Client: Which surface does this nanobody cover on its target, a YCII-related domain-containing protein from Spirosoma?

Target sequence: MQYIIHAYDHTDPDALDRRMAARPAHFTYVSQLKEKGQFLLGGALLDPAGKMIGSMLMLNMETEDQLNEYLKNDPYIVQGVWDTIDVKPFRQANV

Starting nanobody: EVQLVESGGGLVQAGDSLRLSCTASGRISSDAYVAWFRQAPGKEREFVSVIGLKKGRTDYADSVRGRFSISADSAKNTVYLQMNSLKPEDTAVYYCAVDDPDDSYYGEGGLGGLHWGQGTQVTVSS

Predicted structure:
């Protein structure tokens, strides 16, 4: 099952600093998921000025347990980068 | 364009210490983060440590926490990785990278905003 995640960072003055501190670990974690075929696409959500304010990810998980393991272990979750996390089952259009 | 040069790698024995340096030529934002990654043979690059240049906030991978220490010397435009109690598992090419929060704004993207050095080899024999 594919899943799409829209996550938004906290809005306090230190929010971007928390993201930047966690970002190298997040890249390592996501690269490990990509090697397993569990990460398909992702990137930063930007405000109009180009500042990073959140993330979008498209995941491919064979089981709900794999999704739950992801939600426990992503450095952006563990280190409190994301305030809100919306997860939806997803079907990519073939165009 | 910023250029990063790693130095201080070499062959050491388990239990030894080594200090890596990452020196930047060119402009780096005071808001940037500098990270060390490593790549062991047959593995993907993995995060080792990070320091924010403005506030000095640091983080470490669990595998090196308590053994490695990252620091910055802004006067020399250099970031250091002090590696203590080295293990054979630490054998890798070590890369530094600059992560500038404004880089995605300038449209250099597609690579996650990281600017990489050439790497320095660290080999730890048992």
């Amino acid at each position: 099952m594919q899943y799409i995640i829209h996550a938004y960072d906290h809005t306090d003055p230190d929010a971007l600093d928390r993201r930047m501190a966690a970002r190298p670990a997040h890249f390592t974690y996501v690269s490990q998921l990509k090697e397993k075929g569990q990460f398909l696409l992702g990137g930063a959500l930007l405000d109009p000025a180009g500042k990073m304010i959140g993330s979008m990810l498209m995941l491919n998980m064979e089981t709900e347990d794999q999704l739950n393991e992801y939600l426990k272990n992503d450095p952006y979750i563990v280190q409190g980068v994301w305030d809100t996390i919306d997860v939806k089952p997803f079907r990519q259009a073939n165009v | 364009e910023v250029q990063l040069v790693e130095s201080g790698g070499g062959l050491v024995q388990a239990g030894d210490s080594l200090r890596l340096s990452c020196t930047a030529s060119g402009r780096i934002s005071s808001d940037a983060y500098v990270a060390w990654f490593r790549q062991a043979p047959g593995k993907e690059r993995e995060f080792v440590s990070v320091i924010g240049l403005k506030k000095g906030r640091t983080d470490y991978a669990d595998s090196v926490r308590g053994r490695f220490s990252i620091s910055a010397d802004s006067a020399k435009n250099t970031v250091y990785l002090q590696m203590n109690s080295l293990k054979p598992e630490d054998t890798a090419v070590y890369y530094c990278a600059v992560d500038d929060p404004d880089d995605s704004y300038y449209g250099e993207g597609g690579l996650g905003g990281l600017h990489w050095g050439q790497g320095t080899q660290v080999t730890v024999s048992s």

Consultant: A mostly helical face, with charged D14, D17 and R23 beside nonpolar M20, A21, P24 and F27. Numbering is sequential along each chain, with no antibody scheme. All structures and outcomes here are computed, and none is measured. Each mutant is built on and compared with the reference, the best design so far.

Client: Is R57Y with Y105Q and G113E predicted to be an improvement? In CDR2, R57 forms a salt bridge with target D17 and lies against R18 and A21. In CDR3, Y105 makes no lasting contact and G113 grazes target R23.

Consultant: No, a large step backward. The pose shifts, Y57 only brushes target A21, and the other two make no lasting contact. Losing the charge pair may contribute, but the swaps are not separated.

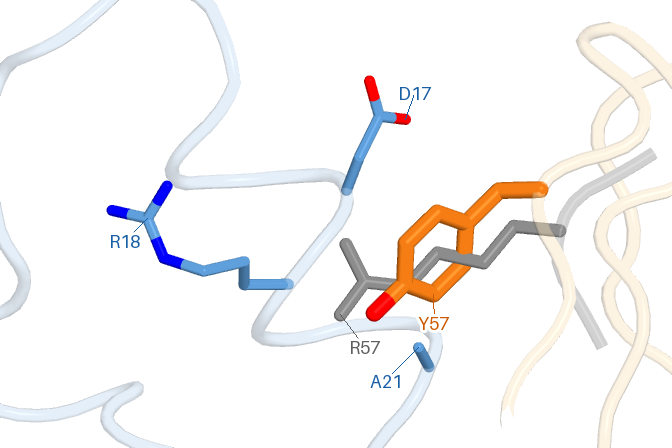
R57Y near target D17, R18 and A21, with the old side chain gray, the new one orange and target residues blue. Dashes in these pictures mark polar contacts in a single prediction; the discussion ignores those that don't recur across predictions.

Client: Predict the consequence of L114F. This CDR3 leucine rests on target F27.

Consultant: Probably stronger engagement, so this becomes the reference. F114 reaches both P24 and F27 on the target, and its broad ring likely covers that nonpolar patch more fully.

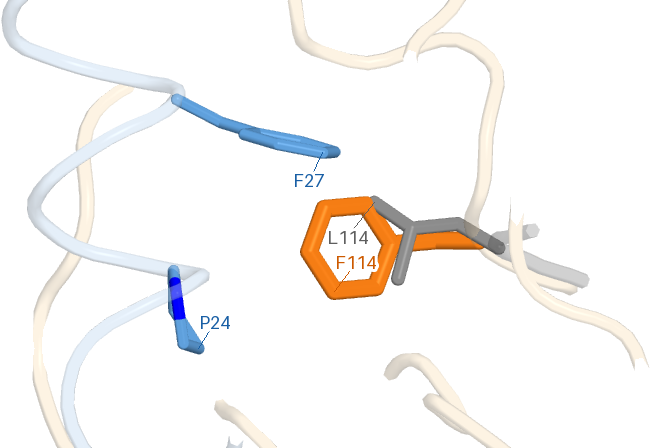
L114F beside target P24 and F27.

Client: Could Y106S, G107E and L111S in CDR3 boost binding? Y106 skims target G42 and G43, G107 has no stable partner, and L111 leans on target F27.

Consultant: No, predicted binding stays about level. S106 and E107 make no lasting contact and S111 just grazes F27, so the old contacts seem dispensable.

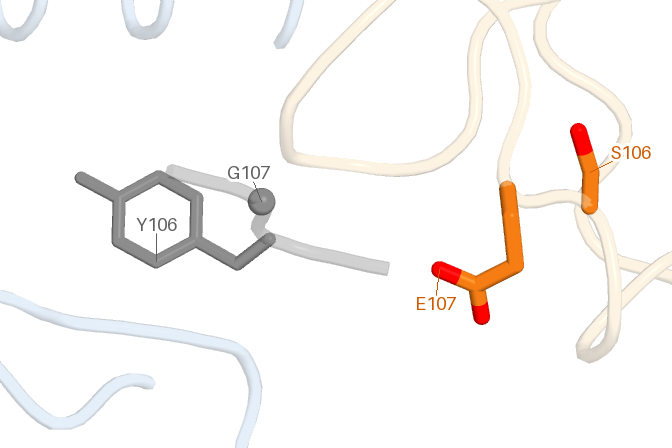
Y106S and G107E, with the old binder overlaid on the new pose.

Client: How does binding shift with L111S alone, at that same contact with target F27?

Consultant: It is not predicted to shift appreciably. Serine loses the contact, perhaps cheaply because binder F114 still covers F27.

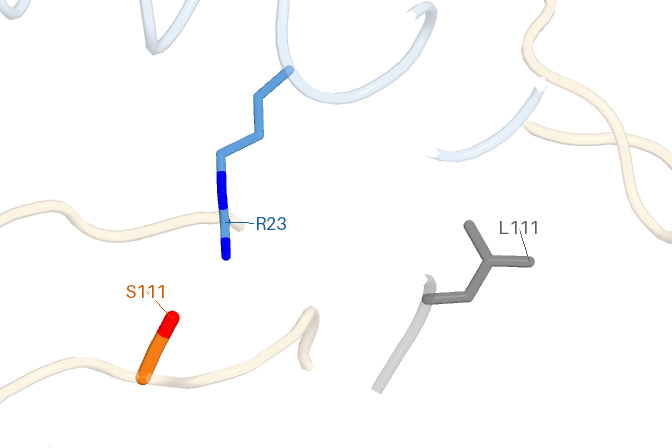
L111S near target R23, with the old binder overlaid on the new pose.

Client: How does P101A stack up? This CDR3 proline sits against target M20.

Consultant: Behind the reference in the predictions. Alanine still touches M20, but binder Y33 loses its hydrogen bond to the backbone of target D17. Proline's rigid ring may hold the loop in shape.

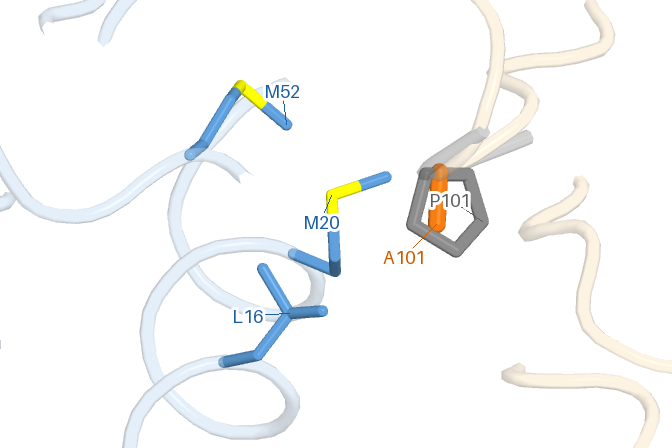
P101A near target L16, M20 and M52.

Client: Would K55R be an improvement? K55 in CDR2 forms a salt bridge with target D14.

Consultant: No, it is predicted to be roughly equal. Arginine bridges both D14 and D17, but the extra pairing may add little where binder R57 already serves D17.

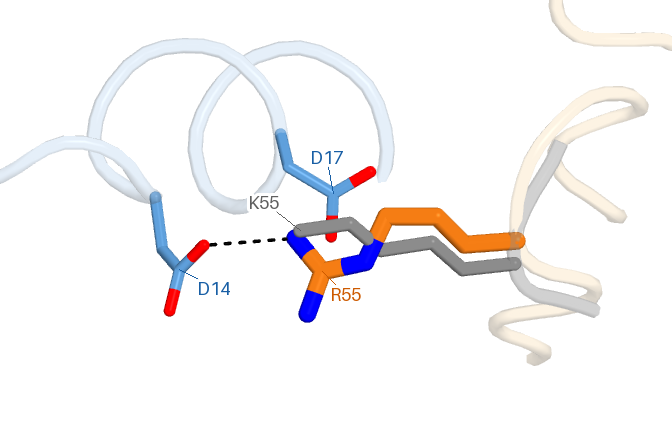
K55R with target D14 and D17.

Client: What do you expect from V50I, where the CDR2 valine touches target P24?

Consultant: Probably much weaker engagement. Isoleucine touches A21 as well as P24, so the contacts alone don't explain it. One extra carbon may crowd a close fit against the helix.

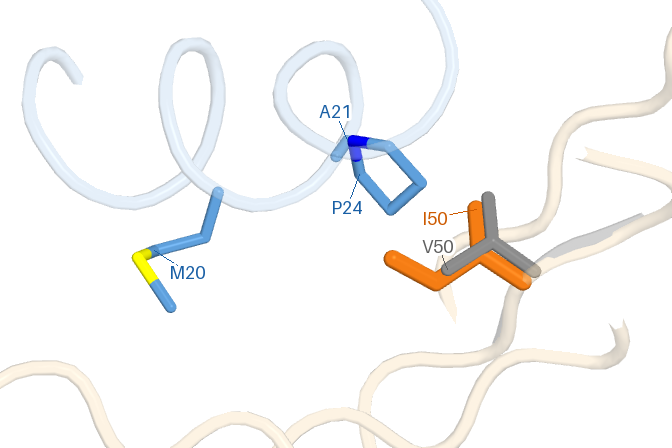
V50I near target M20, A21 and P24.

Client: Could E108W, G110Y and L111Q boost binding? Of these CDR3 residues, only L111 has a steady partner, target F27.

Consultant: No, modelled binding stays about level, though the pose moves. None of the new side chains settles on the target, which likely leaves the added rings little to offer.

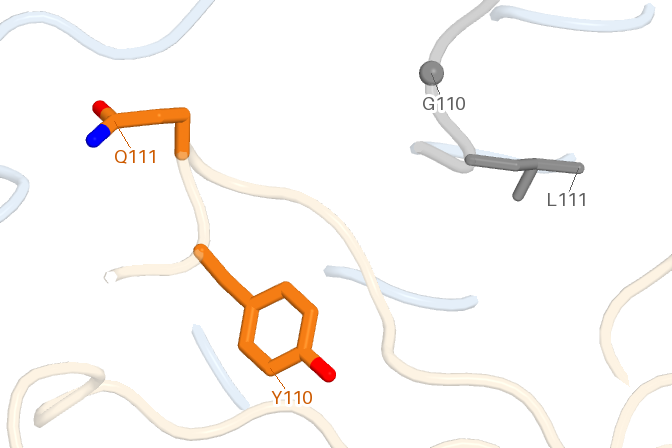
L111Q and G110Y, with the old binder overlaid on the new pose.

Client: How does binding shift with Y33N? This CDR1 tyrosine hydrogen-bonds to the side chain and backbone of target D17 and lies against M20 and A21.

Consultant: Predicted binding shifts sharply downward, and no reliable pose emerges. Asparagine is probably too short to replace a ring that covers nonpolar surface while delivering a hydroxyl to D17.

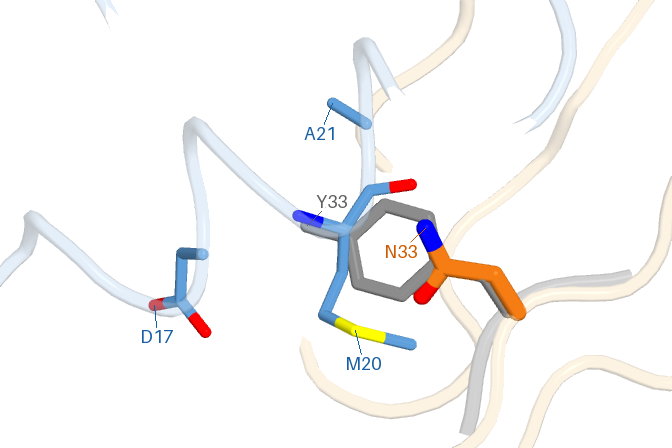
Y33N near target D17, M20 and A21.

Client: How does R57F with D99Y and Y106I stack up? R57 pairs with target D17, D99 in CDR3 pairs with target R23 and touches M20, and Y106 skims target G42 and G43.

Consultant: Far behind, by prediction. In a shifted pose, F57 rests on target D17, Y99 touches P24 and hydrogen-bonds to the M20 backbone, and I106 has no partner. These contacts apparently cannot offset two lost salt bridges, though no single swap can be blamed.

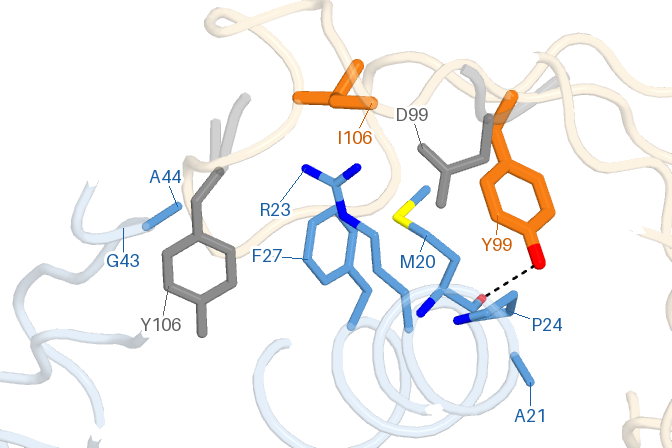
D99Y and Y106I, with target residues including M20, R23, P24 and F27.

Client: Is K54P with G107E and L111S an improvement? K54 in CDR2 and G107 have no stable partner, while L111 leans on target F27.

Consultant: Yes, a predicted improvement, and all three carry into the new reference. None makes lasting contact, but binder V50 gains target A21 and binder K55 settles against target D17, while Y33 loses its bond to the D17 backbone. Proline may stiffen CDR2, since the other two appeared in a level mutant, but K54P is never tried alone.

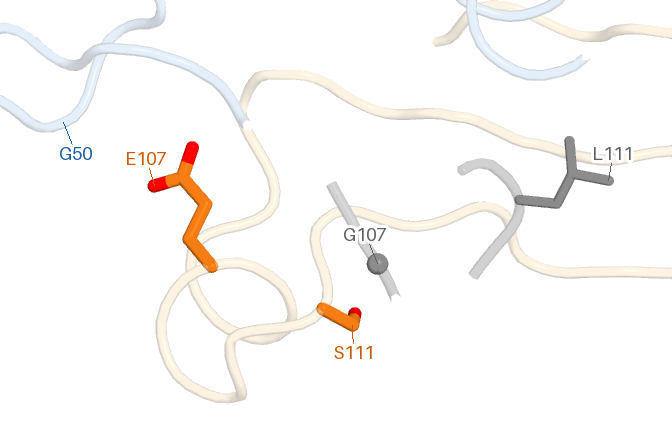
L111S and G107E with target G50, the old binder overlaid on the new pose.

Client: Predict the consequence of R57H, D59Q and G112S. R57 pairs with target D17 and touches A21, D59 in CDR2 hydrogen-bonds to target Q79, and G112 in CDR3 grazes target R23.

Consultant: Probably much weaker engagement. H57 keeps only A21, Q59 keeps Q79 and adds A21, and S112 meets target F27. The lost salt bridge is a suspect, even though binder K55 now pairs with D17.

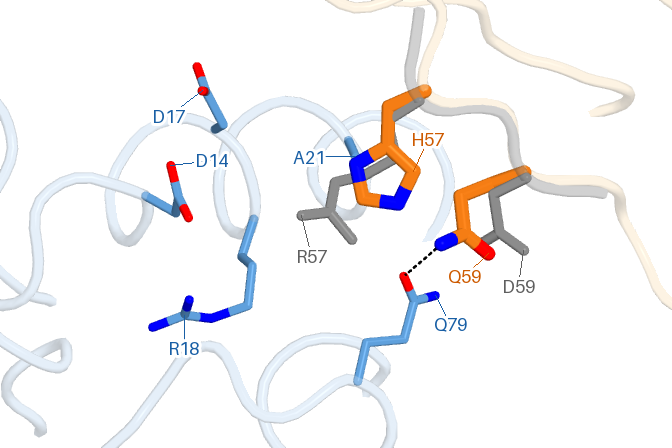
R57H and D59Q near target D17, A21 and Q79.

Client: Could P101L, Y105D and E107D boost binding? Only P101 has a steady partner, target M20.

Consultant: No, they likely reduce predicted binding. Leucine touches target L16 as well as M20, and neither aspartate finds a partner. As with alanine, losing proline's rigidity may matter, though here the swap has company.

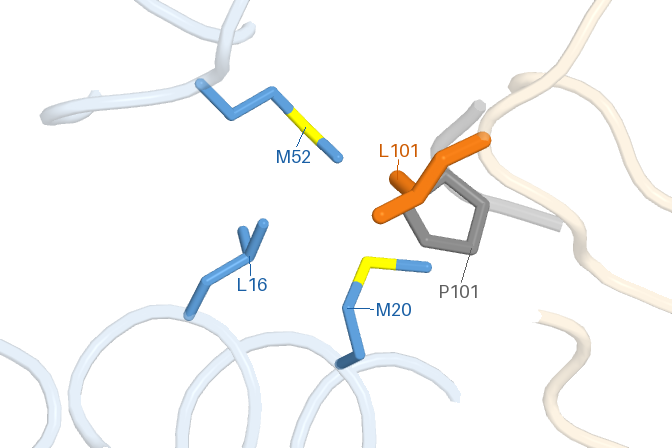
P101L near target L16, M20 and M52.

Client: How does binding shift with R57K, given that arginine's contacts with target D17 and A21?

Consultant: Downward, in the model. The pose moves and lysine keeps only A21, while binder K55 pairs with D17 and Y33 regains its backbone bond. Charge alone seems insufficient: arginine's reach and flat, hydrogen-bonding tip probably matter, which fits every replacement tried here.

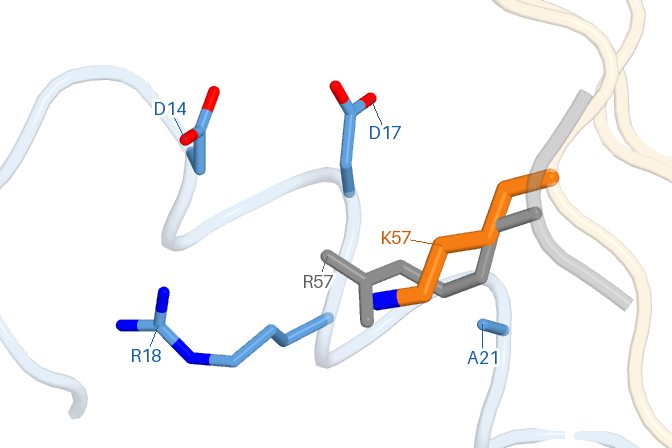
R57K near target D14, D17, R18 and A21.

Client: How does D102S stack up? This CDR3 aspartate has no lasting target contact.

Consultant: Roughly level in the predictions. Serine makes none either, so the position probably contributes little.

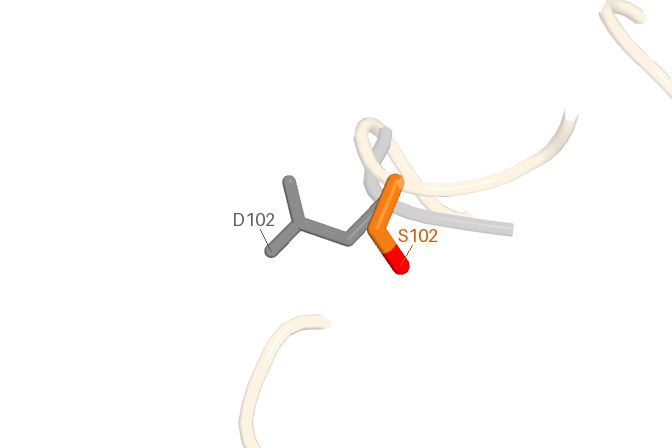
D102S, with no target residue close enough to draw.

Client: Would Y33R, D99E and G112N be an improvement? Y33 and D99 both touch target M20 and bond to target D17 and R23 respectively, while G112 grazes R23.

Consultant: No, a large predicted step backward, with no trustworthy pose to read contacts from. Losing the tyrosine could suffice, judging by Y33N, so this says little about the other two swaps.

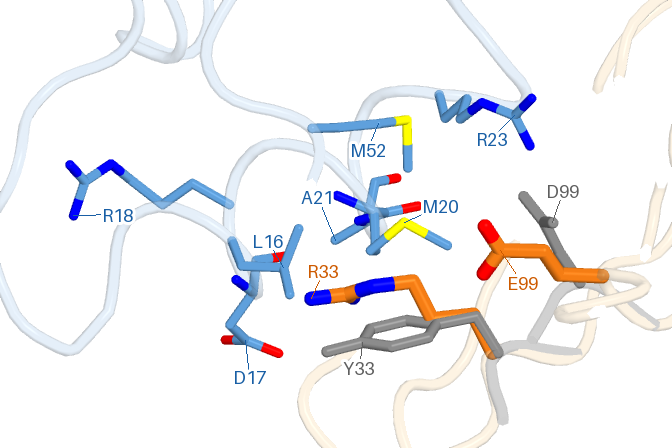
Y33R and D99E overlaid on the earlier design's pose, near target D17, M20 and R23.

Client: What do you expect from A35I, D99R and F114S? A35 in CDR1 touches target P24, D99 pairs with target R23, and F114 covers target P24 and F27.

Consultant: Probably far weaker engagement, and the model finds no convincing pose. Isoleucine may crowd P24, arginine may repel R23, and serine gives up the ring, but their shares are unknown.

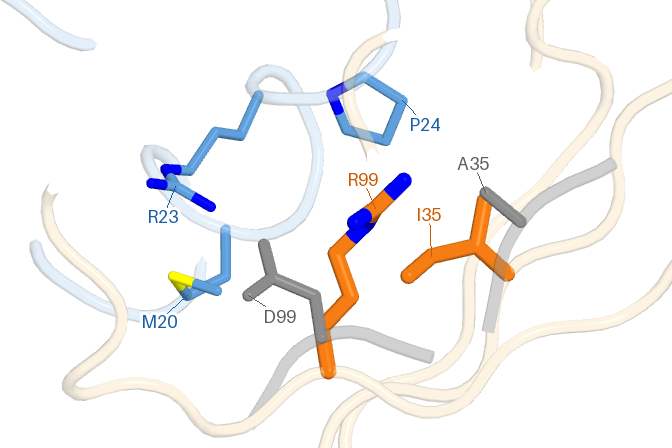
D99R and A35I near target M20, R23 and P24.

Client: Which design comes out best overall?

Consultant: The one carrying K54P, G107E, L111S and L114F. It is predicted to bind far better than the start, with a confidently modelled interface.

Final sequence: EVQLVESGGGLVQAGDSLRLSCTASGRISSDAYVAWFRQAPGKEREFVSVIGLPKGRTDYADSVRGRFSISADSAKNTVYLQMNSLKPEDTAVYYCAVDDPDDSYYEEGGSGGFHWGQGTQVTVSS

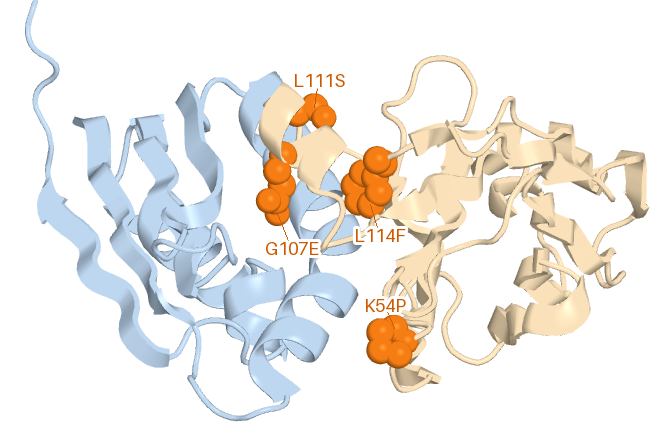
The final complex, with the target pale blue, the binder pale orange and the changed side chains as orange spheres.

Client: So what does this target want from a binder?

Consultant: The predictions favor nonpolar cover along the helix, flanked by matched charges. On the binder, that means tyrosine at 33 for target D17 and M20, proline at 101 against M20, and phenylalanine at 114 across P24 and F27. Compact V50 and A35 also meet target P24, along with framework F37 and F47.

For charges, they favor arginine at 57 for target D17, and lysine or arginine at 55 for target D14. Aspartate at 99 for target R23 looks worth keeping, although it is only ever changed alongside other swaps.

They disfavor enlarging V50 or replacing Y33, R57 or P101. Binder positions 102, 106 to 108, 110 and 111 look tolerant, and extra contacts alone do not ensure better predicted binding.